# Side-chain substitutions in a nanobody against RsfS

The target is the ribosomal silencing factor RsfS from Actinomycetes.

Target sequence: MVASPESVQMAEIAVHAARDKLADDVVAIDVSEQLVITDVFVIASADNERQVSAILDEVEDKLREAGYKPVRREGTREGRWALVDYVELVVHIQHAEEREFYALERLWKDCPIIDIPEDAAS

Starting nanobody, numbered sequentially: EVQLVESGGGLVQPGRSLTLSCAASGFTVSTSLMGWYRQAPGKQRELVAAIFNKLTTYADSVKGRFTISRDNAKNSIYLQMNSLRPEDTALYYCAREDPLVLGKALVWGQGTQVTVSS

Computed backbone of the complex, before any changes:
């Protein structure tokens, strides 16, 4: 089982949005073998809590321009991480220093990586 | 009611093995992201191992020595701890995590003490 073409397209939009806001370590992971409904995680890092929020806002803006609406948005009160959930795609932005998040992210390390090249126009 | 109950801790000599158990009630472990954490005195709680479906991850300090596993029939997870060292001394907790919200534990157990000393 692999991520659907639509999920990959959404991931491409999210990855490019995160890169435009200078997120670190942006990765798209095909989790469709492991999760029933969600196909793709996009995970990115930021250096501070304001950047975490700014990256997620840009991701939401670009996906909305493409016609996609999230089902939920979550984050901590401290702003150490945030996510937006589009059902088939979940985008998670973390503070670079969040140790528990990094340890759990490694859970997905053996899942297929979706290669999303740099957009020439991005 | 959702609960996690750890057991199997104790005092052991360096180089020996222990198996920790975590029995879950109120939800199904087979479809959950489950983890083992530990906290030594004066230290922050740290992830030791996690399991979701066929995926596992381990802290670098325990990789190769510890193994997480799951028994769906008993609705339980386990931590096999081999080649124990004094620095493994800690209170070990079982946790249920949300697989979509990385870093957010939903449920914690009360913990079981592991002490490794001569």
């Amino acid at each position: 089982m692999v991520a659907s073409p639509e999920s990959v397209q959404m991931a491409e939009i999210a990855v490019h949005a995160a890169r435009d806001k200078l997120a670190d370590d942006v990765v798209a992971i095909d989790v469709s073998e492991q999760l029933v409904i969600t196909d793709v995680f996009v995970i990115a890092s930021a250096d501070n809590e304001r950047q975490v929020s700014a990256i997620l806002d840009e991701v939401e803006d670009k996906l909305r321009e493409a016609g996609y609406k999230p089902v939920r948005r979550e984050g901590t009160r401290e702003g150490r991480w945030a996510l937006v959930d589009y059902v088939e795609l979940v985008v998670h932005i973390q503070h670079a220093e969040e140790r528990e998040f990094y340890a759990l992210e490694r859970l997905w390390k053996d899942c297929p990586i979706i290669d999303i090249p740099e957009d020439a126009a991005s | 009611e959702v609960q996690l109950v750890e057991s199997g801790g104790g005092l052991v000599q360096p180089g020996r093995s222990l198996t920790l158990s975590c029995a879950a009630s109120g939800f199904t472990v087979s479809t959950s992201l489950m983890g083992w954490y530990r906290q030594a005195p004066g230290k922050q709680r740290e992830l030791v191992a996690a399991i979701f479906n066929k995926l596992t991850t381990y802290a670098d300090s325990v990789k190769g020595r510890f193994t997480i596993s799951r028994d769906n029939a008993k609705n339980s997870i386990y931590l096999q701890m081999n080649s124990l060292r004094p620095e493994d001394t800690a209170l070990y907790y079982c946790a249920r995590e949300d697989p979509l919200v990385l870093g957010k534990a939903l449920v914690w157990g009360q913990g079981t003490q592991v002490t490794v000393s001569s």

All structures here are modelled, and every effect on binding is a prediction rather than a measurement.

## 1. L33F, A50L and Y58D

Together, L33F, A50L and Y58D are predicted to diminish binding sharply, so the starting design remains the reference. In that design, binder L33 rests against target L107, binder A50 grazes target L104 and L107, and the backbone of binder Y58 hydrogen-bonds to target R106. Larger side chains may crowd this helical patch, but the variant has no reliable pose to confirm it.

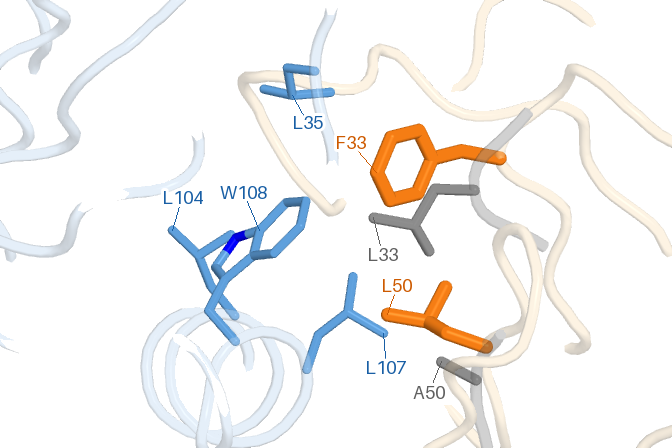
L33F and A50L near target L104 and L107, with old side chains gray, new ones orange and target residues blue. These views use one predicted model apiece and draw its polar contacts as dashes; the text goes by what most predictions agree on, which may be fewer bonds.

## 2. N53D, L100Y and L102R

N53D, L100Y and L102R greatly diminish predicted binding and are discarded. Binder N53 hydrogen-bonds to target Q34, while in CDR3, L100 meets target T38, F41 and V90, and L102 meets target H92. New charges may be costly to bury here, although the variant's placement is uncertain.

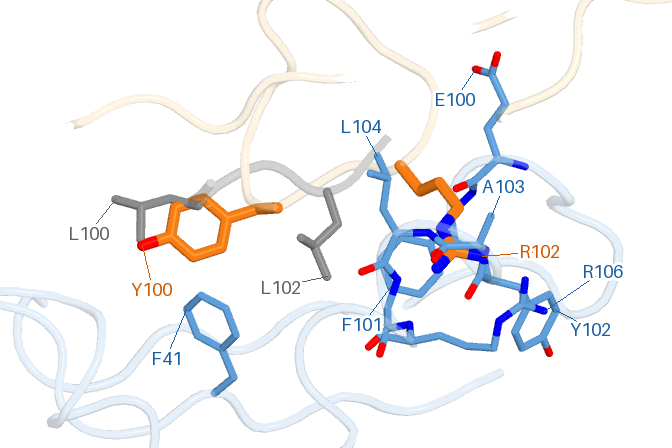
L100Y and L102R overlaid on the reference pose, with target F41, F101 and L104.

## 3. F52S and L102N

Pairing F52S with L102N is predicted to diminish binding severely, and neither is kept. Binder F52, in CDR2, lies against target Q34, L35 and W108. No dependable complex emerges, but both substitutions trade hydrophobic surface for polar groups, plausibly weakening the packing there and at target H92.

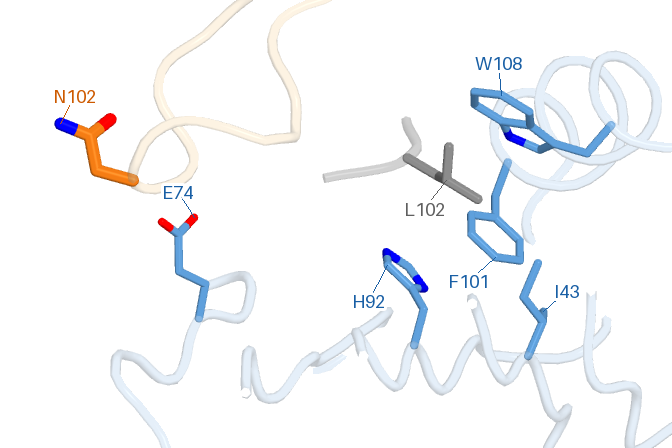
L102N superimposed on the reference pose, with target H92, F101 and W108.

## 4. L55F, T56V and V101K

With L55F, T56V and V101K, predicted binding diminishes steeply and the reference stands. Binder L55 contacts target Q34, L107 and W108, whereas binder T56 only skims that leucine. Binder V101 sits on target W81 and L83, a nonpolar strand surface that may disfavor lysine. The new contacts are unresolved.

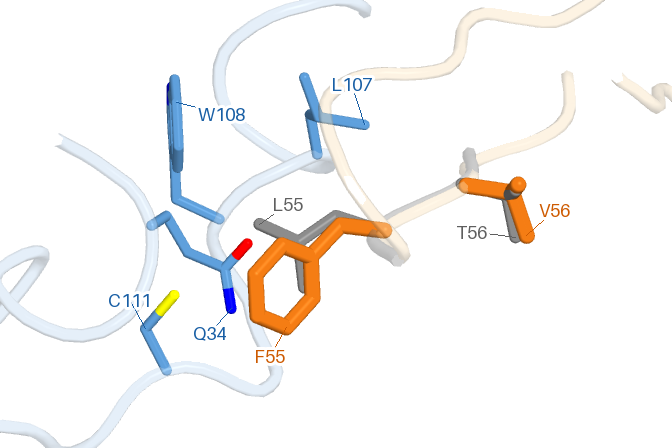
L55F and T56V laid onto the reference pose, with target Q34, L107 and W108.

## 5. A50F and T56F

A50F with T56F is predicted to diminish binding and is set aside. Both original CDR2 residues lightly touch target L107. Such slight contact need not mean there is room for aromatic rings, though the variant cannot be positioned well enough to establish crowding.

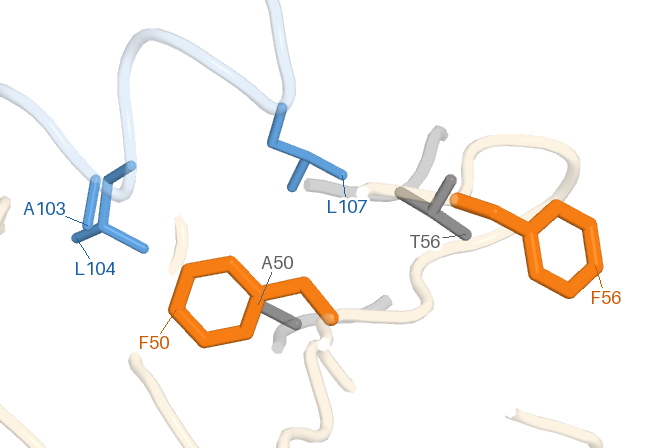
A50F and T56F beside target A103, L104 and L107.

## 6. L100D and V101F

L100D and V101F leave predicted binding essentially unchanged and are not adopted. Binder D100 gives up leucine's packing on target F41 but hydrogen-bonds to target T38 and forms a salt bridge with target R72, while approaching the like-charged target D85. Binder F101 keeps target L83 and exchanges target W81 for R72 and E74. Gains and losses may cancel.

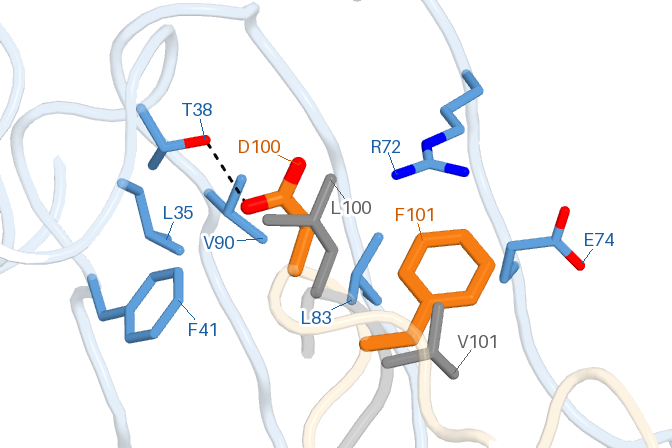
L100D and V101F among target T38, F41, R72, E74 and L83.

## 7. L55R and L100S

The variant carrying L55R and L100S shows diminished predicted binding and is dropped. It removes leucines that pack against target L107 and W108 (from CDR2) and target F41 and V90 (from CDR3). The polar replacements may not repay that loss, but their contacts cannot be assigned.

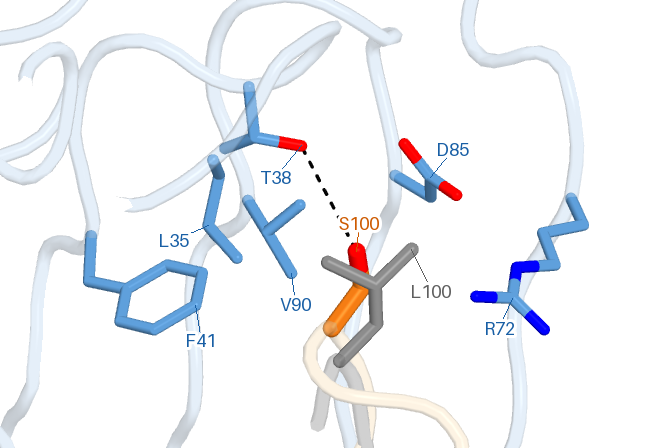
L100S with target T38, F41, R72 and V90.

## 8. T57Y, L100V and G103W

Predicted binding holds about steady with T57Y, L100V and G103W, so the reference stays. Binder Y57 extends threonine's contact with target L107 to A103 and R106, and binder W103 reaches target W81, H92 and Q94, whereas glycine made little contact. However, binder V100 loses target T38 and F41 while gaining a backbone hydrogen bond to H92, and binder Y58 loses its bond to target R106. These losses may offset the added packing.

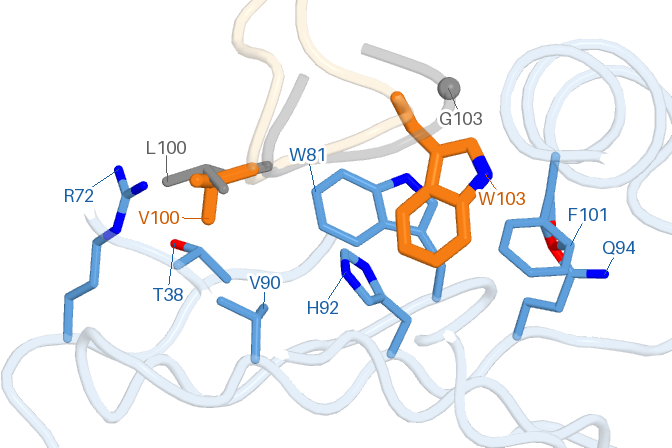
L100V and G103W with target W81, V90, H92 and Q94.

## 9. N53D and L102V

Combining N53D and L102V is predicted to diminish binding greatly, and both are rejected. Binder N53 bonds to the side chain and backbone of target Q34, and aspartate lacks its amide donor. The shorter valine may also disturb the contact of binder L102 with target H92. Without a trustworthy pose, either explanation remains open.

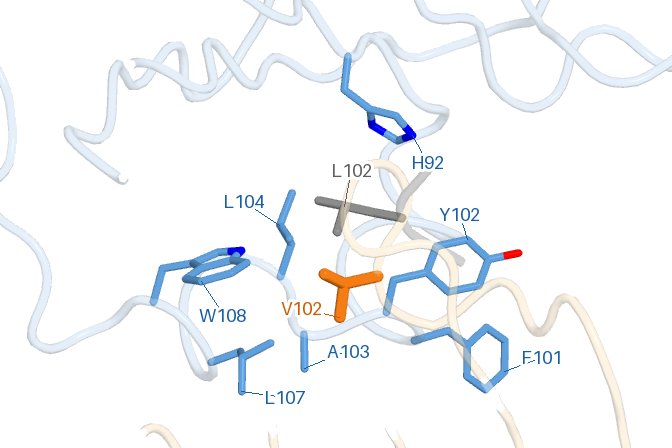
L102V near target H92, F101 and L104.

## 10. E97P and K104R

E97P and K104R diminish predicted binding and are not retained. Binder E97 brushes target L104, and binder K104 forms a salt bridge with target E74. Arginine preserves the charge but alters its geometry, while proline could reshape CDR3. The modelled complex is too uncertain to distinguish these effects.

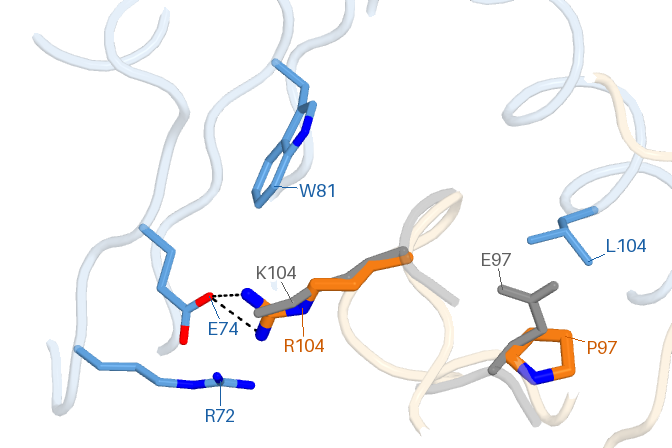
K104R and E97P with target R72, E74, W81 and L104.

## 11. L33F and L55I

L33F plus L55I is predicted to diminish binding sharply, leaving the reference in place. Both binder leucines contact target L107. The replacements are also hydrophobic yet yield no convincing pose, suggesting that shape matters around this residue.

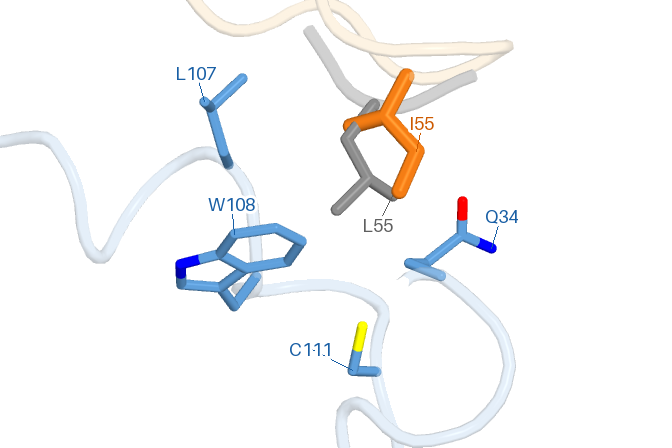
L55I beside target Q34, L107 and W108.

## 12. K54D, T57V and E97I

K54D, T57V and E97I are predicted to boost binding, and this variant becomes the reference. Binder V57 keeps threonine's contact with target L107 and adds R106. Binder I97 packs against target L104, which glutamate hardly reached. Nonpolar side chains plausibly suit these helical leucines better. Binder position 54 makes no persistent contact before or after, though its charge reversal could still contribute.

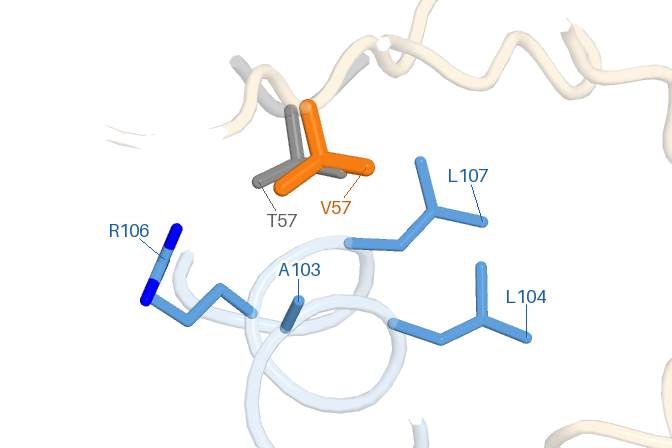
T57V with target A103, L104, R106 and L107.

## 13. L100W and G103M

Predicted binding diminishes with L100W and G103M, which are not carried forward. Binder W100 retains leucine's contacts with target T38, F41 and H92, adding packing on L35 and a hydrogen bond to T38. Binder M103, replacing a scarcely engaged glycine, reaches target W81, Q94, E98 and F101. These richer contacts do not explain the outcome.

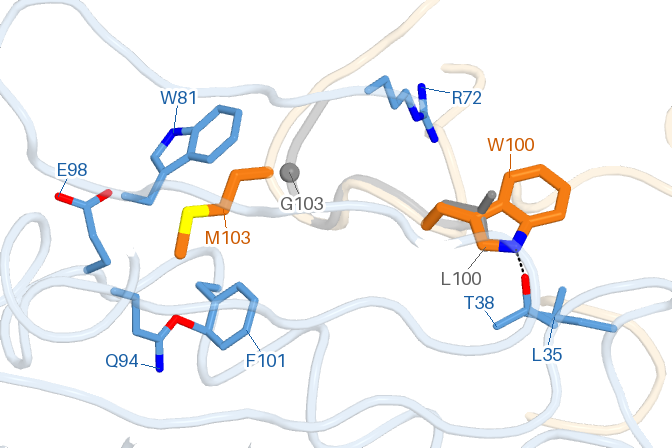
L100W and G103M among target L35, T38, W81, Q94 and F101.

## 14. L33Y, L100W and G103L

L33Y, L100W and G103L are predicted to diminish binding severely and are discarded. All add bulk, at positions that face target L107, F41 and L104, respectively. Crowding or lost glycine flexibility could be responsible, but no reliable arrangement is found.

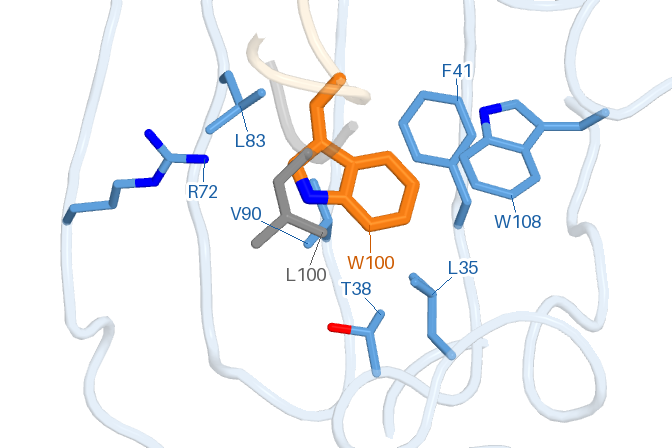
L100W near target L35, T38, F41 and V90.

## 15. P99V and L102P

P99V and L102P boost predicted binding, and both enter the reference. Binder V99 keeps proline's contact with target L35 and adds W108. Binder P102 preserves the packing that leucine made in the preceding reference, on target H92, F101 and L104, although binder L100 loses target T38. Broader hydrophobic contact and a favorably restrained loop are both possible causes.

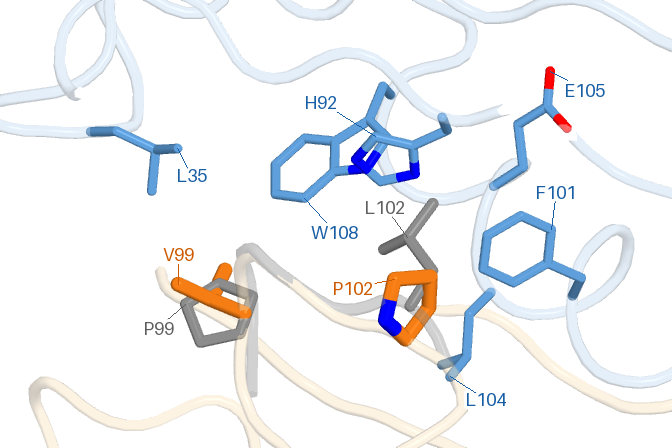
L102P and P99V with target L35, H92, F101, L104 and W108.

## 16. L55N and V101A

Introducing L55N and V101A is predicted to boost binding, making this variant the reference. Binder N55 replaces leucine's packing with hydrogen bonds to target Q34 and the backbone of target L107. Binder A101, though smaller than valine, still contacts target W81 and L83. The amide may better satisfy nearby polar groups, but its effect is not isolated.

Elsewhere, binder L47 and K104 gain packing on target E100 and W81, respectively, and binder K63 nears the like-charged target R106. Binder I97 eases away from target L104, and binder P102 from target H92.

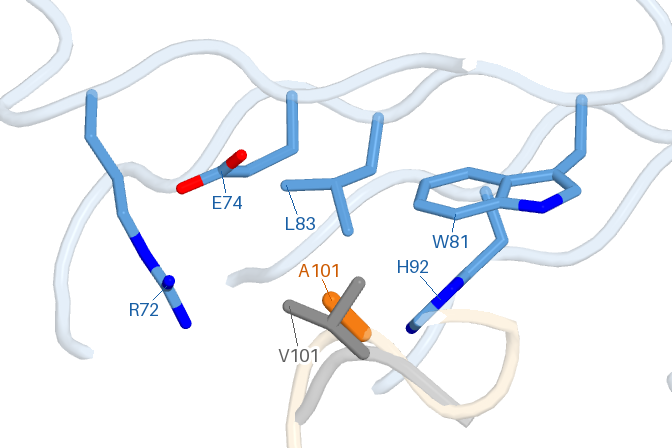
V101A beside target W81, L83 and H92.

## 17. I97P and P102L

With I97P and P102L, predicted binding diminishes sharply, and neither is kept. Binder P97 loses isoleucine's faint contact with target L104, and binder residue 102 moves from target F101 and L104 to L107. Binder L47 loses target E100 and L104, and binder N55 its bond to target Q34. Such dispersed changes suggest that an altered CDR3 shifts the whole nanobody.

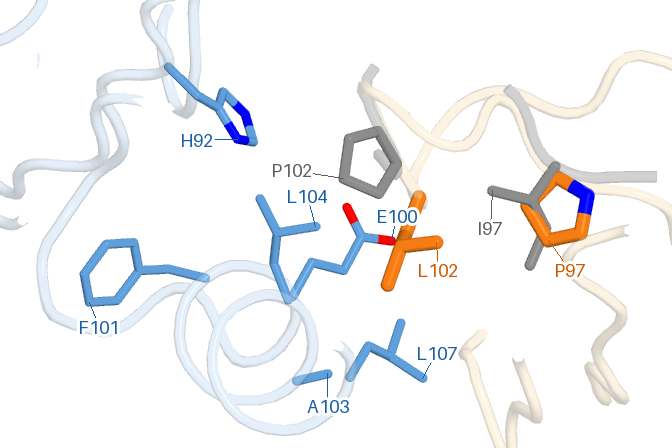
P102L and I97P with target F101, L104 and L107.

## 18. L33Y, V57T and P102L

L33Y, V57T and P102L are predicted to diminish binding greatly, so the reference is unchanged. Binder L33 and V57 both contact target L107, while binder P102 lies on target F101 and L104. Reversing earlier substitutions and enlarging residue 33 may each disturb this helical contact, but the variant's pose is undetermined.

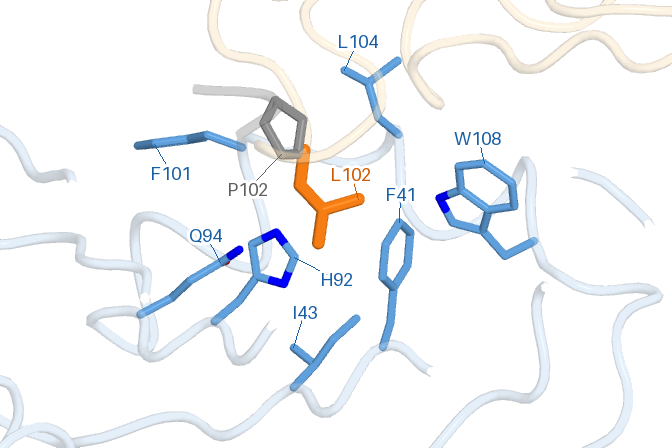
P102L near target H92, F101, L104 and W108.

## The resulting design and the preferences of RsfS

Variant 16 is the best overall. It carries K54D, L55N, T57V, E97I, P99V, V101A and L102P, which together are predicted to boost binding greatly over the start, with a confidently modelled interface.

Final sequence: EVQLVESGGGLVQPGRSLTLSCAASGFTVSTSLMGWYRQAPGKQRELVAAIFNDNTVYADSVKGRFTISRDNAKNSIYLQMNSLRPEDTALYYCARIDVLAPGKALVWGQGTQVTVSS

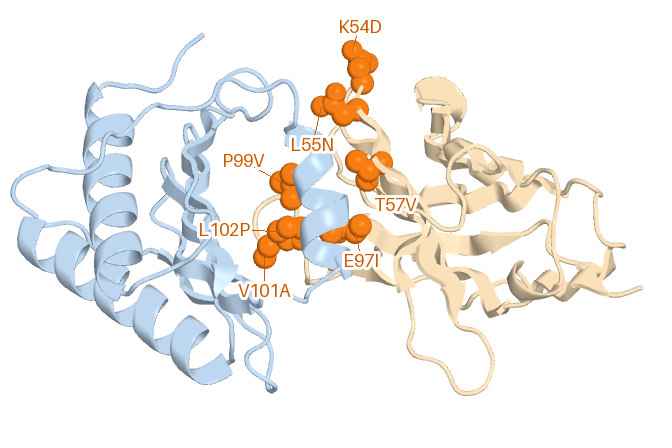
The final complex, with the target pale blue, the binder pale orange and side chains that differ from the start as orange spheres.

The predictions favor compact hydrophobic side chains against the target's helical surface: binder L33 and V57 on target L107, binder V99 on target L35 and W108, and binder P102 on target F101 and L104. Binder F52 adds aromatic packing on target W108, and framework L47 lies against target E100 and L104. Along the strands, binder L100 covers target F41, and alanine suffices at binder position 101 against target W81 and L83.

Around this core, they favor matched polar groups. Binder N53 and N55 hydrogen-bond to target Q34, binder Y37 to target E100, and the backbones of binder Y58 and L100 to target R106 and H92, respectively. Binder D98 and K104 form salt bridges with target R72 and E74.

The predictions disfavor variants with aromatics at binder position 33, bulk at 50, aspartate at 53 or proline at 97, and show no gain from enlarging 100 or 103. Because every substitution is tested alongside others, these cautions apply most firmly to the combinations examined.